Engineer: Which surface of the target does this nanobody cover?

Analyst: The target is an RNA-binding protein from Ruminococcus sp., possibly just one domain of it. The nanobody covers its N-terminal stretch, a neighbouring turn between strands, and a short helix with the loop that follows. All structures and outcomes here come from computation, not experiment.

Engineer: These are the sequences, each numbered sequentially, with no antibody numbering scheme.

Target: MKTAVNVSKGLIVRATAGRESGRLFVITETENQYCMIADGKSRKLSSPKRKNPRHLQFTEKCVDLNNMTDRKLKKILSQYSEELT

Starting nanobody: QVQLQESGGGLVQAGGSLRLSCAASGTIRSIPYSGWYRQAPGKERELVASINGIGTTAYADSVKGRFTISRDNAKNTVYLQMNSLKPEDTAVYYCAVYALLRGETLEIYLYWGQGTQVTVSS

Predicted structure:
Amino acid sequence: MKTAVNVSKGLIVRATAGRESGRLFVITETENQYCMIADGKSRKLSSPKRKNPRHLQFTEKCVDLNNMTDRKLKKILSQYSEELT
Amino acid sequence: QVQLQESGGGLVQAGGSLRLSCAASGTIRSIPYSGWYRQAPGKERELVASINGIGTTAYADSVKGRFTISRDNAKNTVYLQMNSLKPEDTAVYYCAVYALLRGETLEIYLYWGQGTQVTVSS
Repeated sequence: MKTAVNVSKGLIVRATAGRESGRLFVITETENQYCMIADGKSRKLSSPKRKNPRHLQFTEKCVDLNNMTDRKLKKILSQYSEELT
Repeated sequence: QVQLQESGGGLVQAGGSLRLSCAASGTIRSIPYSGWYRQAPGKERELVASINGIGTTAYADSVKGRFTISRDNAKNTVYLQMNSLKPEDTAVYYCAVYALLRGETLEIYLYWGQGTQVTVSS
């Protein structure tokens, strides 16, 4: 039996629609079929945005959210964005 | 619990076509994202194509214009149409499905298929 991987917390995702299209976020939690996403910038960890996951592009990269701060998260996502280019 | 059934691989001559299918079954509420990865011997697994729940796709540069990903939500099935195949496309192809499961927890899980061999001979 292949083990499923829980990606509900820390997965890096990219928005595919709206004013945030193309920007990177992490999933901080899931609620009622929605993801809560944050980037430490416009969507701080204390005030994440609710997003339908069908509108996201997923990655294989997860960030450890333990003791995470908005400043650290912003830096991590910025560094990851540079690696993709 | 989710099960993935992959099919459509095999041996084909260069310039030929194959269509891969990956059907997901089980206690699935929805599949917000899915795709195909491939791995040739001695190489790292790479993303080939992906598609989200609203139909937004992404492709590896090496397959753009030749491969097309699509999905059938009623069947929880994702497809990869592979045209103009080259020997360099030879690899084991894996379906990846990110699923929301039915039940009390609304968590997203990543499931991998067992892989299907695609071999393109010159």

Every replacement is in the binder, and each round builds on the incumbent, the best design so far. What does Y33F do?

Analyst: Tyr33, in CDR1, rests against the target's Gln57 and Phe58. The variant scores far below the starting design and has no reliably predicted binding mode. Only the hydroxyl is removed, so that group probably matters, though the starting contacts don't show why.

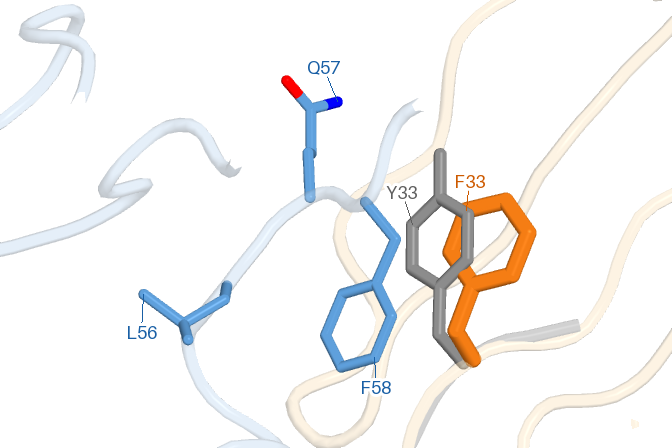
Y33F near target Leu56, Gln57 and Phe58, overlaid on the earlier pose, with the old side chain gray, the new one orange and target residues blue. In every panel, a dashed line is a polar contact in that particular model; the text goes by what most predictions agree on, which may be fewer bonds.

Engineer: What about T57E, E107L and L110S together?

Analyst: Thr57 in CDR2 grazes target Gln57. In CDR3, Glu107 hydrogen-bonds to target Asn6 and touches Ser8, while Leu110 pairs backbone to backbone with Val5. This combination lands far below the incumbent, and its placement is uncertain. Leucine cannot make Glu107's side-chain hydrogen bond, but any of the three replacements could be responsible.

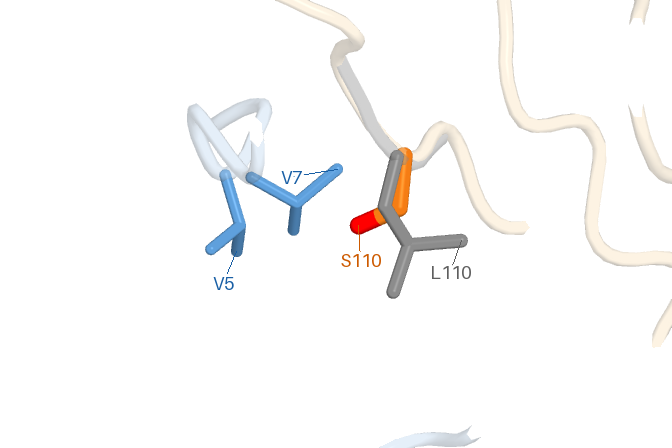
L110S beside target Val5 and Val7, with the variant overlaid on the earlier pose.

Engineer: And G53P with Y111S?

Analyst: Gly53 in CDR2 makes a main-chain hydrogen bond with target Arg54, and Tyr111 in CDR3 lies against Ala4. The pair scores far below the incumbent, with no dependable pose. Proline restricts the backbone and lacks an amide hydrogen, while serine gives up an aromatic surface. Either could hurt.

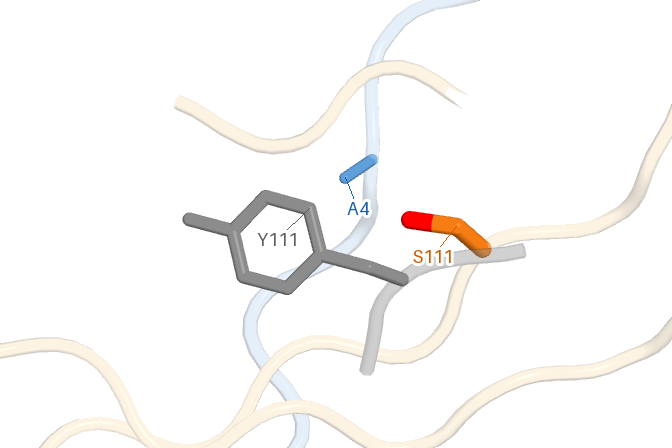
Y111S beside target Ala4.

Engineer: How does P32L fare?

Analyst: Pro32 in CDR1 touches the target's Pro53, Arg54 and Phe58. Leucine scores above it, and this design becomes the incumbent. Leu32 contacts Pro53 and Phe58, a nonpolar patch that plausibly suits a longer hydrophobic side chain. Elsewhere, binder Tyr33 reaches target Leu56 and Leu106 reaches Glu31, while binder Arg29, Asn52 and Thr56 lose their packing against target Gln33, Arg54 and Thr16, respectively.

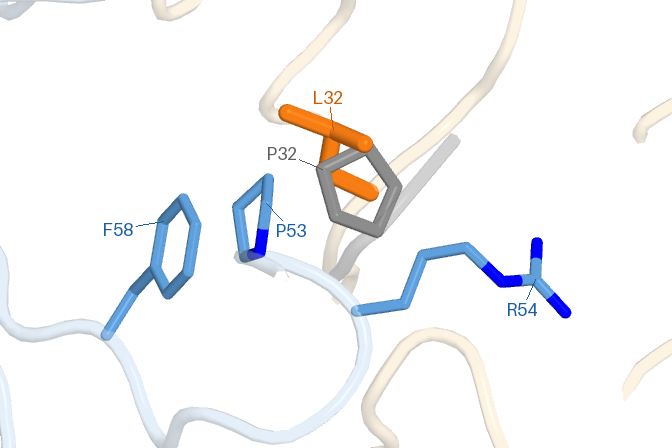
P32L among target Pro53, Arg54 and Phe58.

Engineer: What happens with L32K and E107Q?

Analyst: Leu32 sits on target Pro53 and Phe58, and Glu107 hydrogen-bonds to Asn6 and touches Ser8. The result is far below the incumbent, without a trustworthy arrangement of the two chains. Lysine brings charge to a nonpolar patch, which seems the likelier problem, but the loss of Glu107's charge isn't tested separately.

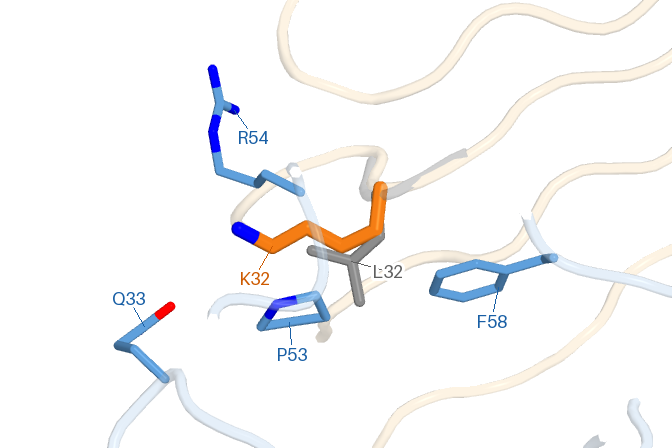
L32K near target Gln33, Pro53, Arg54 and Phe58, overlaid on the earlier pose.

Engineer: What does Y111W do by itself?

Analyst: Tyr111 lies against target Ala4. With tryptophan, the design scores far below the incumbent and cannot be placed with confidence. The larger ring may fit poorly beside the target's N-terminus, although such a modest contact doesn't explain so large a drop.

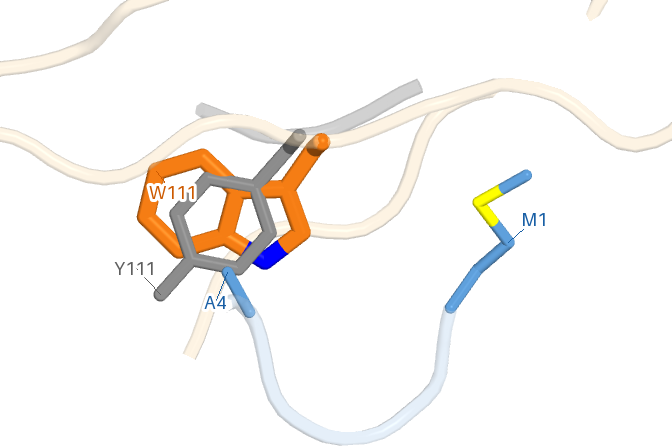
Y111W beside target Met1 and Ala4.

Engineer: And Y33F combined with Y111Q?

Analyst: In the incumbent, Tyr33 touches target Leu56, Gln57 and Phe58 and hydrogen-bonds to the Phe58 backbone. Tyr111 still covers Ala4. This variant falls far below, with its pose unresolved. Phenylalanine has no hydroxyl to offer that backbone, and the earlier Y33F result suggests it could be enough to explain the drop. Glutamine's share is unknown.

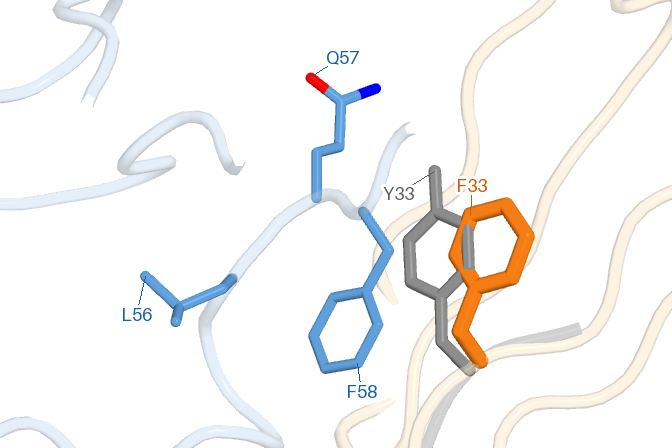
Y33F near target Leu56, Gln57 and Phe58, with the variant overlaid on the earlier pose.

Engineer: How about L32R and Y109K?

Analyst: Leu32 contacts target Pro53 and Phe58, and Tyr109 in CDR3 leans on Asn6. Together the replacements score far below the incumbent, and no reliable complex emerges. Arginine, like lysine, puts positive charge by a nonpolar patch and near target Arg54. That may be unfavorable, but losing the Tyr109 ring could also matter.

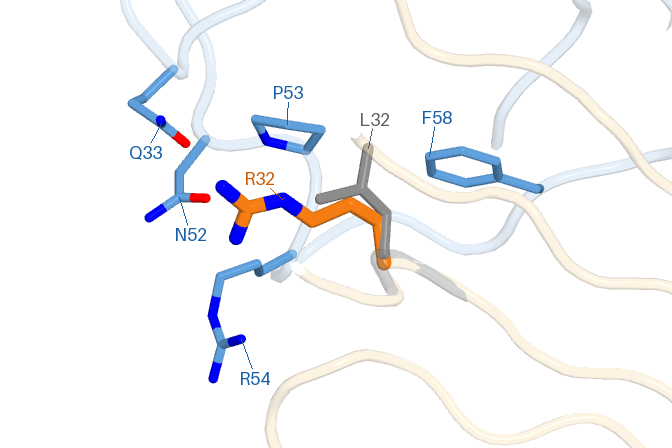
L32R near the target's Gln33, Asn52, Pro53, Arg54 and Phe58, overlaid on the earlier pose.

Engineer: What comes of Y98N?

Analyst: Tyr98 in CDR3 nestles against target Val7, Leu11 and Phe58 and hydrogen-bonds to the Thr59 backbone. Asparagine scores far below it, leaving the binder's position in doubt. A short polar side chain probably cannot both cover that hydrophobic cluster and reach the backbone beyond, as tyrosine does.

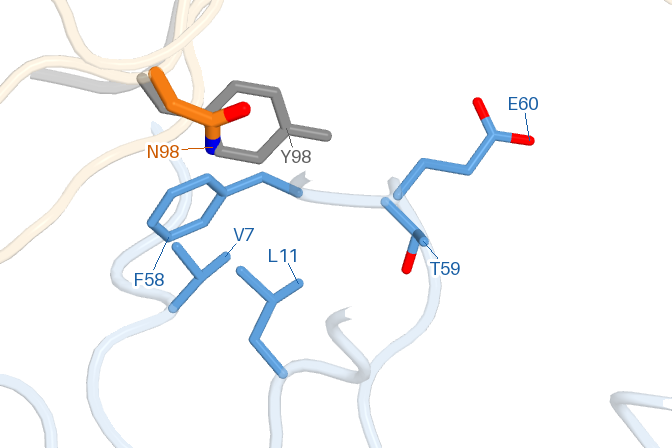
Y98N among target Val7, Leu11, Phe58, Thr59 and Glu60.

Engineer: What about E104G with L110R?

Analyst: Glu104 in CDR3 has no persistent target contact, and Leu110 pairs with the backbone of target Val5. This design scores above the incumbent and takes its place. Arg110 keeps the pairing, lies against Val7 and hydrogen-bonds to the Glu60 backbone. Gly104 makes no lasting contact, and binder Leu106 loses touch with target Glu31. Arginine's long stem and polar tip plausibly account for the gain, though glycine might help by changing the loop's flexibility.

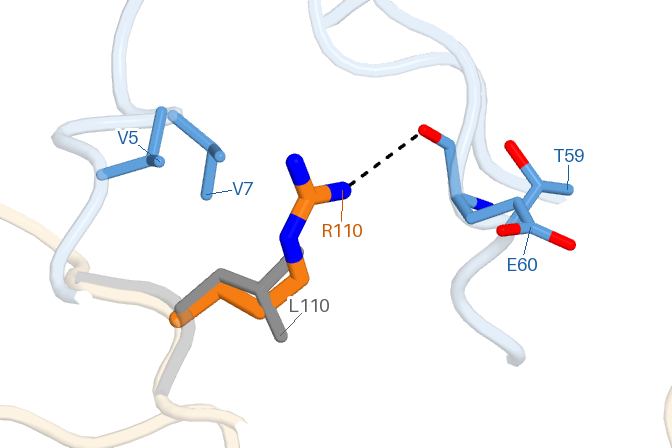
L110R near target Val5, Val7, Thr59 and Glu60.

Engineer: How do N52W, L106E and Y111W fare together?

Analyst: Binder Asn52 in CDR2 hydrogen-bonds to the backbone of target Arg54. Leu106 bonds through its backbone to Thr30 and touches Asn32, while Tyr111 meets Ala4. The variant comes in far below the incumbent, with no convincing pose. Y111W caused such a drop alone, so this says little about the added bulk at 52 or charge at 106.

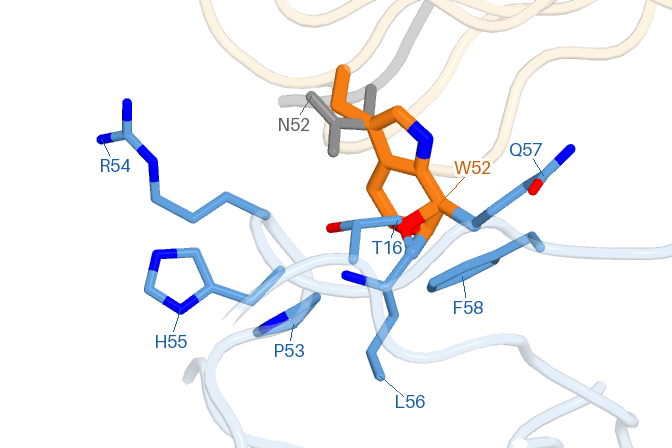
N52W near target Thr16 and the stretch from Pro53 to Phe58.

Engineer: And Y33L with R110K?

Analyst: Tyr33 lies along target Leu56 to Phe58 and bonds to the Phe58 backbone. Arg110 engages Val5, Val7 and the Glu60 backbone. The replacements put the design far below the incumbent, and its docking is uncertain. Leucine lacks both ring and hydroxyl, while lysine keeps the charge but has a shorter reach than arginine. Given Y33F, I suspect position 33, but the effects can't be separated.

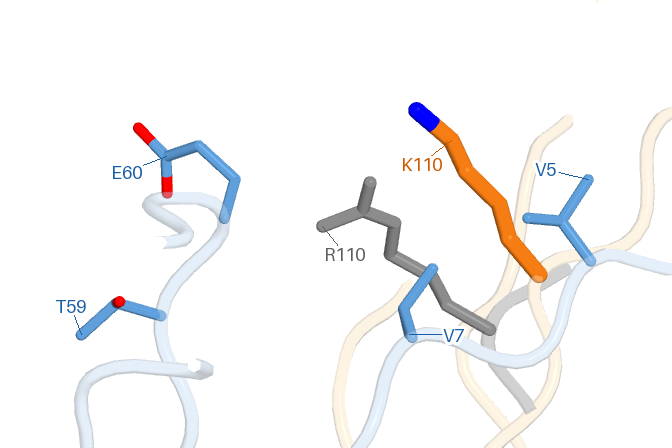
R110K near target Val5, Val7, Thr59 and Glu60.

Engineer: What do L32G, G53A and A58V do?

Analyst: Here Leu32 touches target Pro53, Arg54 and Phe58. Gly53 bonds backbone to backbone with Arg54, and Ala58 in CDR2 only brushes Gln57. The trio scores far below the incumbent, without a well-defined binding mode. Glycine strips away the side chain at 32, and even a methyl at 53 might disturb the close backbone approach. No single cause is established.

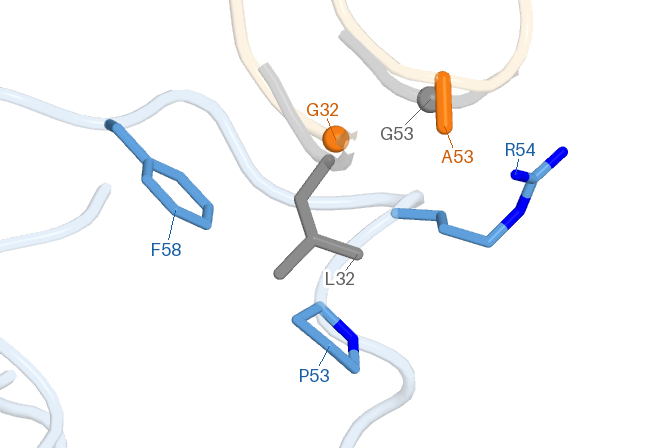
L32G and G53A near target Pro53, Arg54 and Phe58, overlaid on the earlier pose.

Engineer: What about T56V?

Analyst: Thr56 in CDR2 has no consistent target contact in the incumbent. The variant scores about level with it, so the incumbent stays. Valine makes no lasting contact either, which is probably why trading a hydroxyl for a methyl matters so little.

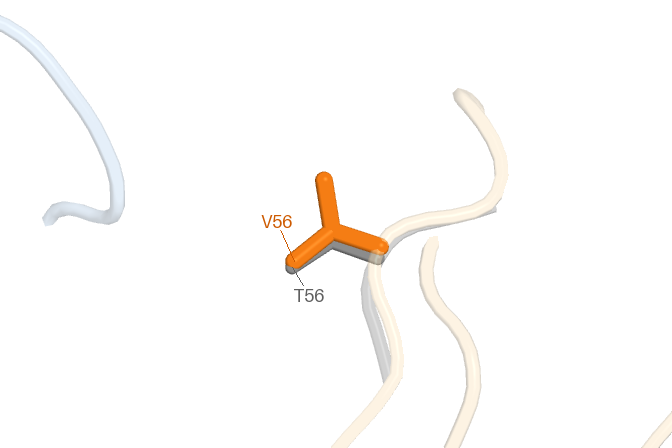
T56V, with no target residue close enough to be drawn.

Engineer: How does the combination of Y33V, G53R and Y111F do?

Analyst: Tyr33 contacts target Leu56 to Phe58, including the backbone hydrogen bond. Gly53 pairs with Arg54, and Tyr111 rests on Ala4. This one scores below the incumbent, and the pose shifts. Val33 touches target Phe58 and Thr59, Arg53 bonds to the Leu56 backbone, and Phe111 keeps the Ala4 contact.

Binder Leu47 and Ser50 now meet target Glu60, and Ile54 meets Gln57. However, binder Leu32 leaves target Pro53, Asn52 loses its bond to Arg54, and Arg45 loses a salt bridge with Glu60. The new contacts apparently don't make up for the old ones.

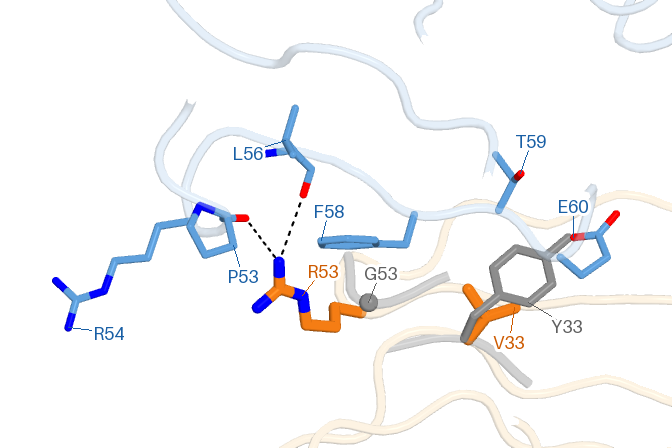
Y33V and G53R near target Pro53, Arg54, Leu56, Phe58, Thr59 and Glu60, with the old binder overlaid on the new pose.

Engineer: And R29Y, T56V and L100S?

Analyst: None of Arg29 in CDR1, Thr56 or Leu100 in CDR3 holds a regular target contact. This design scores above the incumbent and succeeds it. Tyr29 rests against target Gln33, Ser100 hydrogen-bonds to that residue, and Val56 still has no steady partner. Binder Gly104 gains backbone bonds to Gln33 and Leu106 settles against Thr30, while Glu107 lets go of Asn6 and Ser8. Since T56V was neutral alone, the gain probably comes from surrounding Gln33, though Tyr29 and Ser100 can't be credited individually.

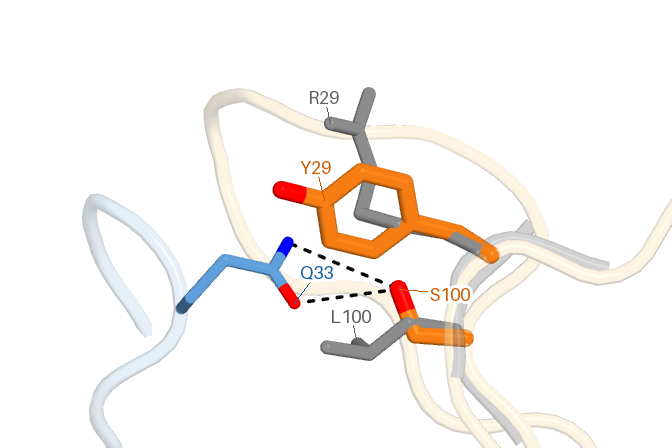
R29Y and L100S around target Gln33.

Engineer: Which design comes out best overall?

Analyst: That last one, carrying R29Y, P32L, T56V, L100S, E104G and L110R. It scores far above the start, and its interface is predicted with confidence.

Final nanobody: QVQLQESGGGLVQAGGSLRLSCAASGTIYSILYSGWYRQAPGKERELVASINGIGVTAYADSVKGRFTISRDNAKNTVYLQMNSLKPEDTAVYYCAVYASLRGGTLEIYRYWGQGTQVTVSS

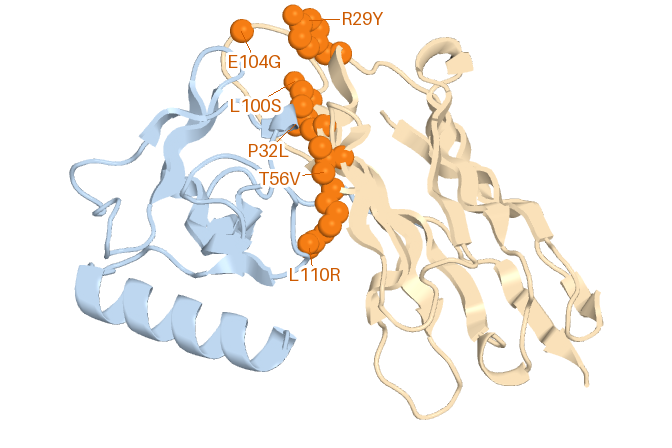
The whole final complex, with the target pale blue, the binder pale orange and side chains that differ from the start as orange spheres.

Engineer: So what does this target want from a binder?

Analyst: The predictions favor nonpolar coverage of target Phe58 and its neighbours, bordered by hydrogen bonds to the target's backbone. Binder positions 33 and 98 favor tyrosine, which supplies both, and 32 favors leucine. Ile108 adds coverage of target Val7 and Phe58, and it joins Arg110 in backbone pairing with the N-terminal stretch. Target Glu60 is met by Arg110 and framework Arg45, and the backbone of target Arg54 by binder Asn52, Gly53 and Ile54. Around target Gln33, the favored combination is an aromatic ring at 29, a small polar side chain at 100 and the backbone of Gly104.

Position 56 accepts threonine or valine. The clearest things to avoid are removing Tyr33's hydroxyl, shrinking Tyr98 to asparagine and enlarging Tyr111 to tryptophan. Positive charge at 32 and any replacement of Gly53 also look unfavorable, but that evidence comes only from combined replacements.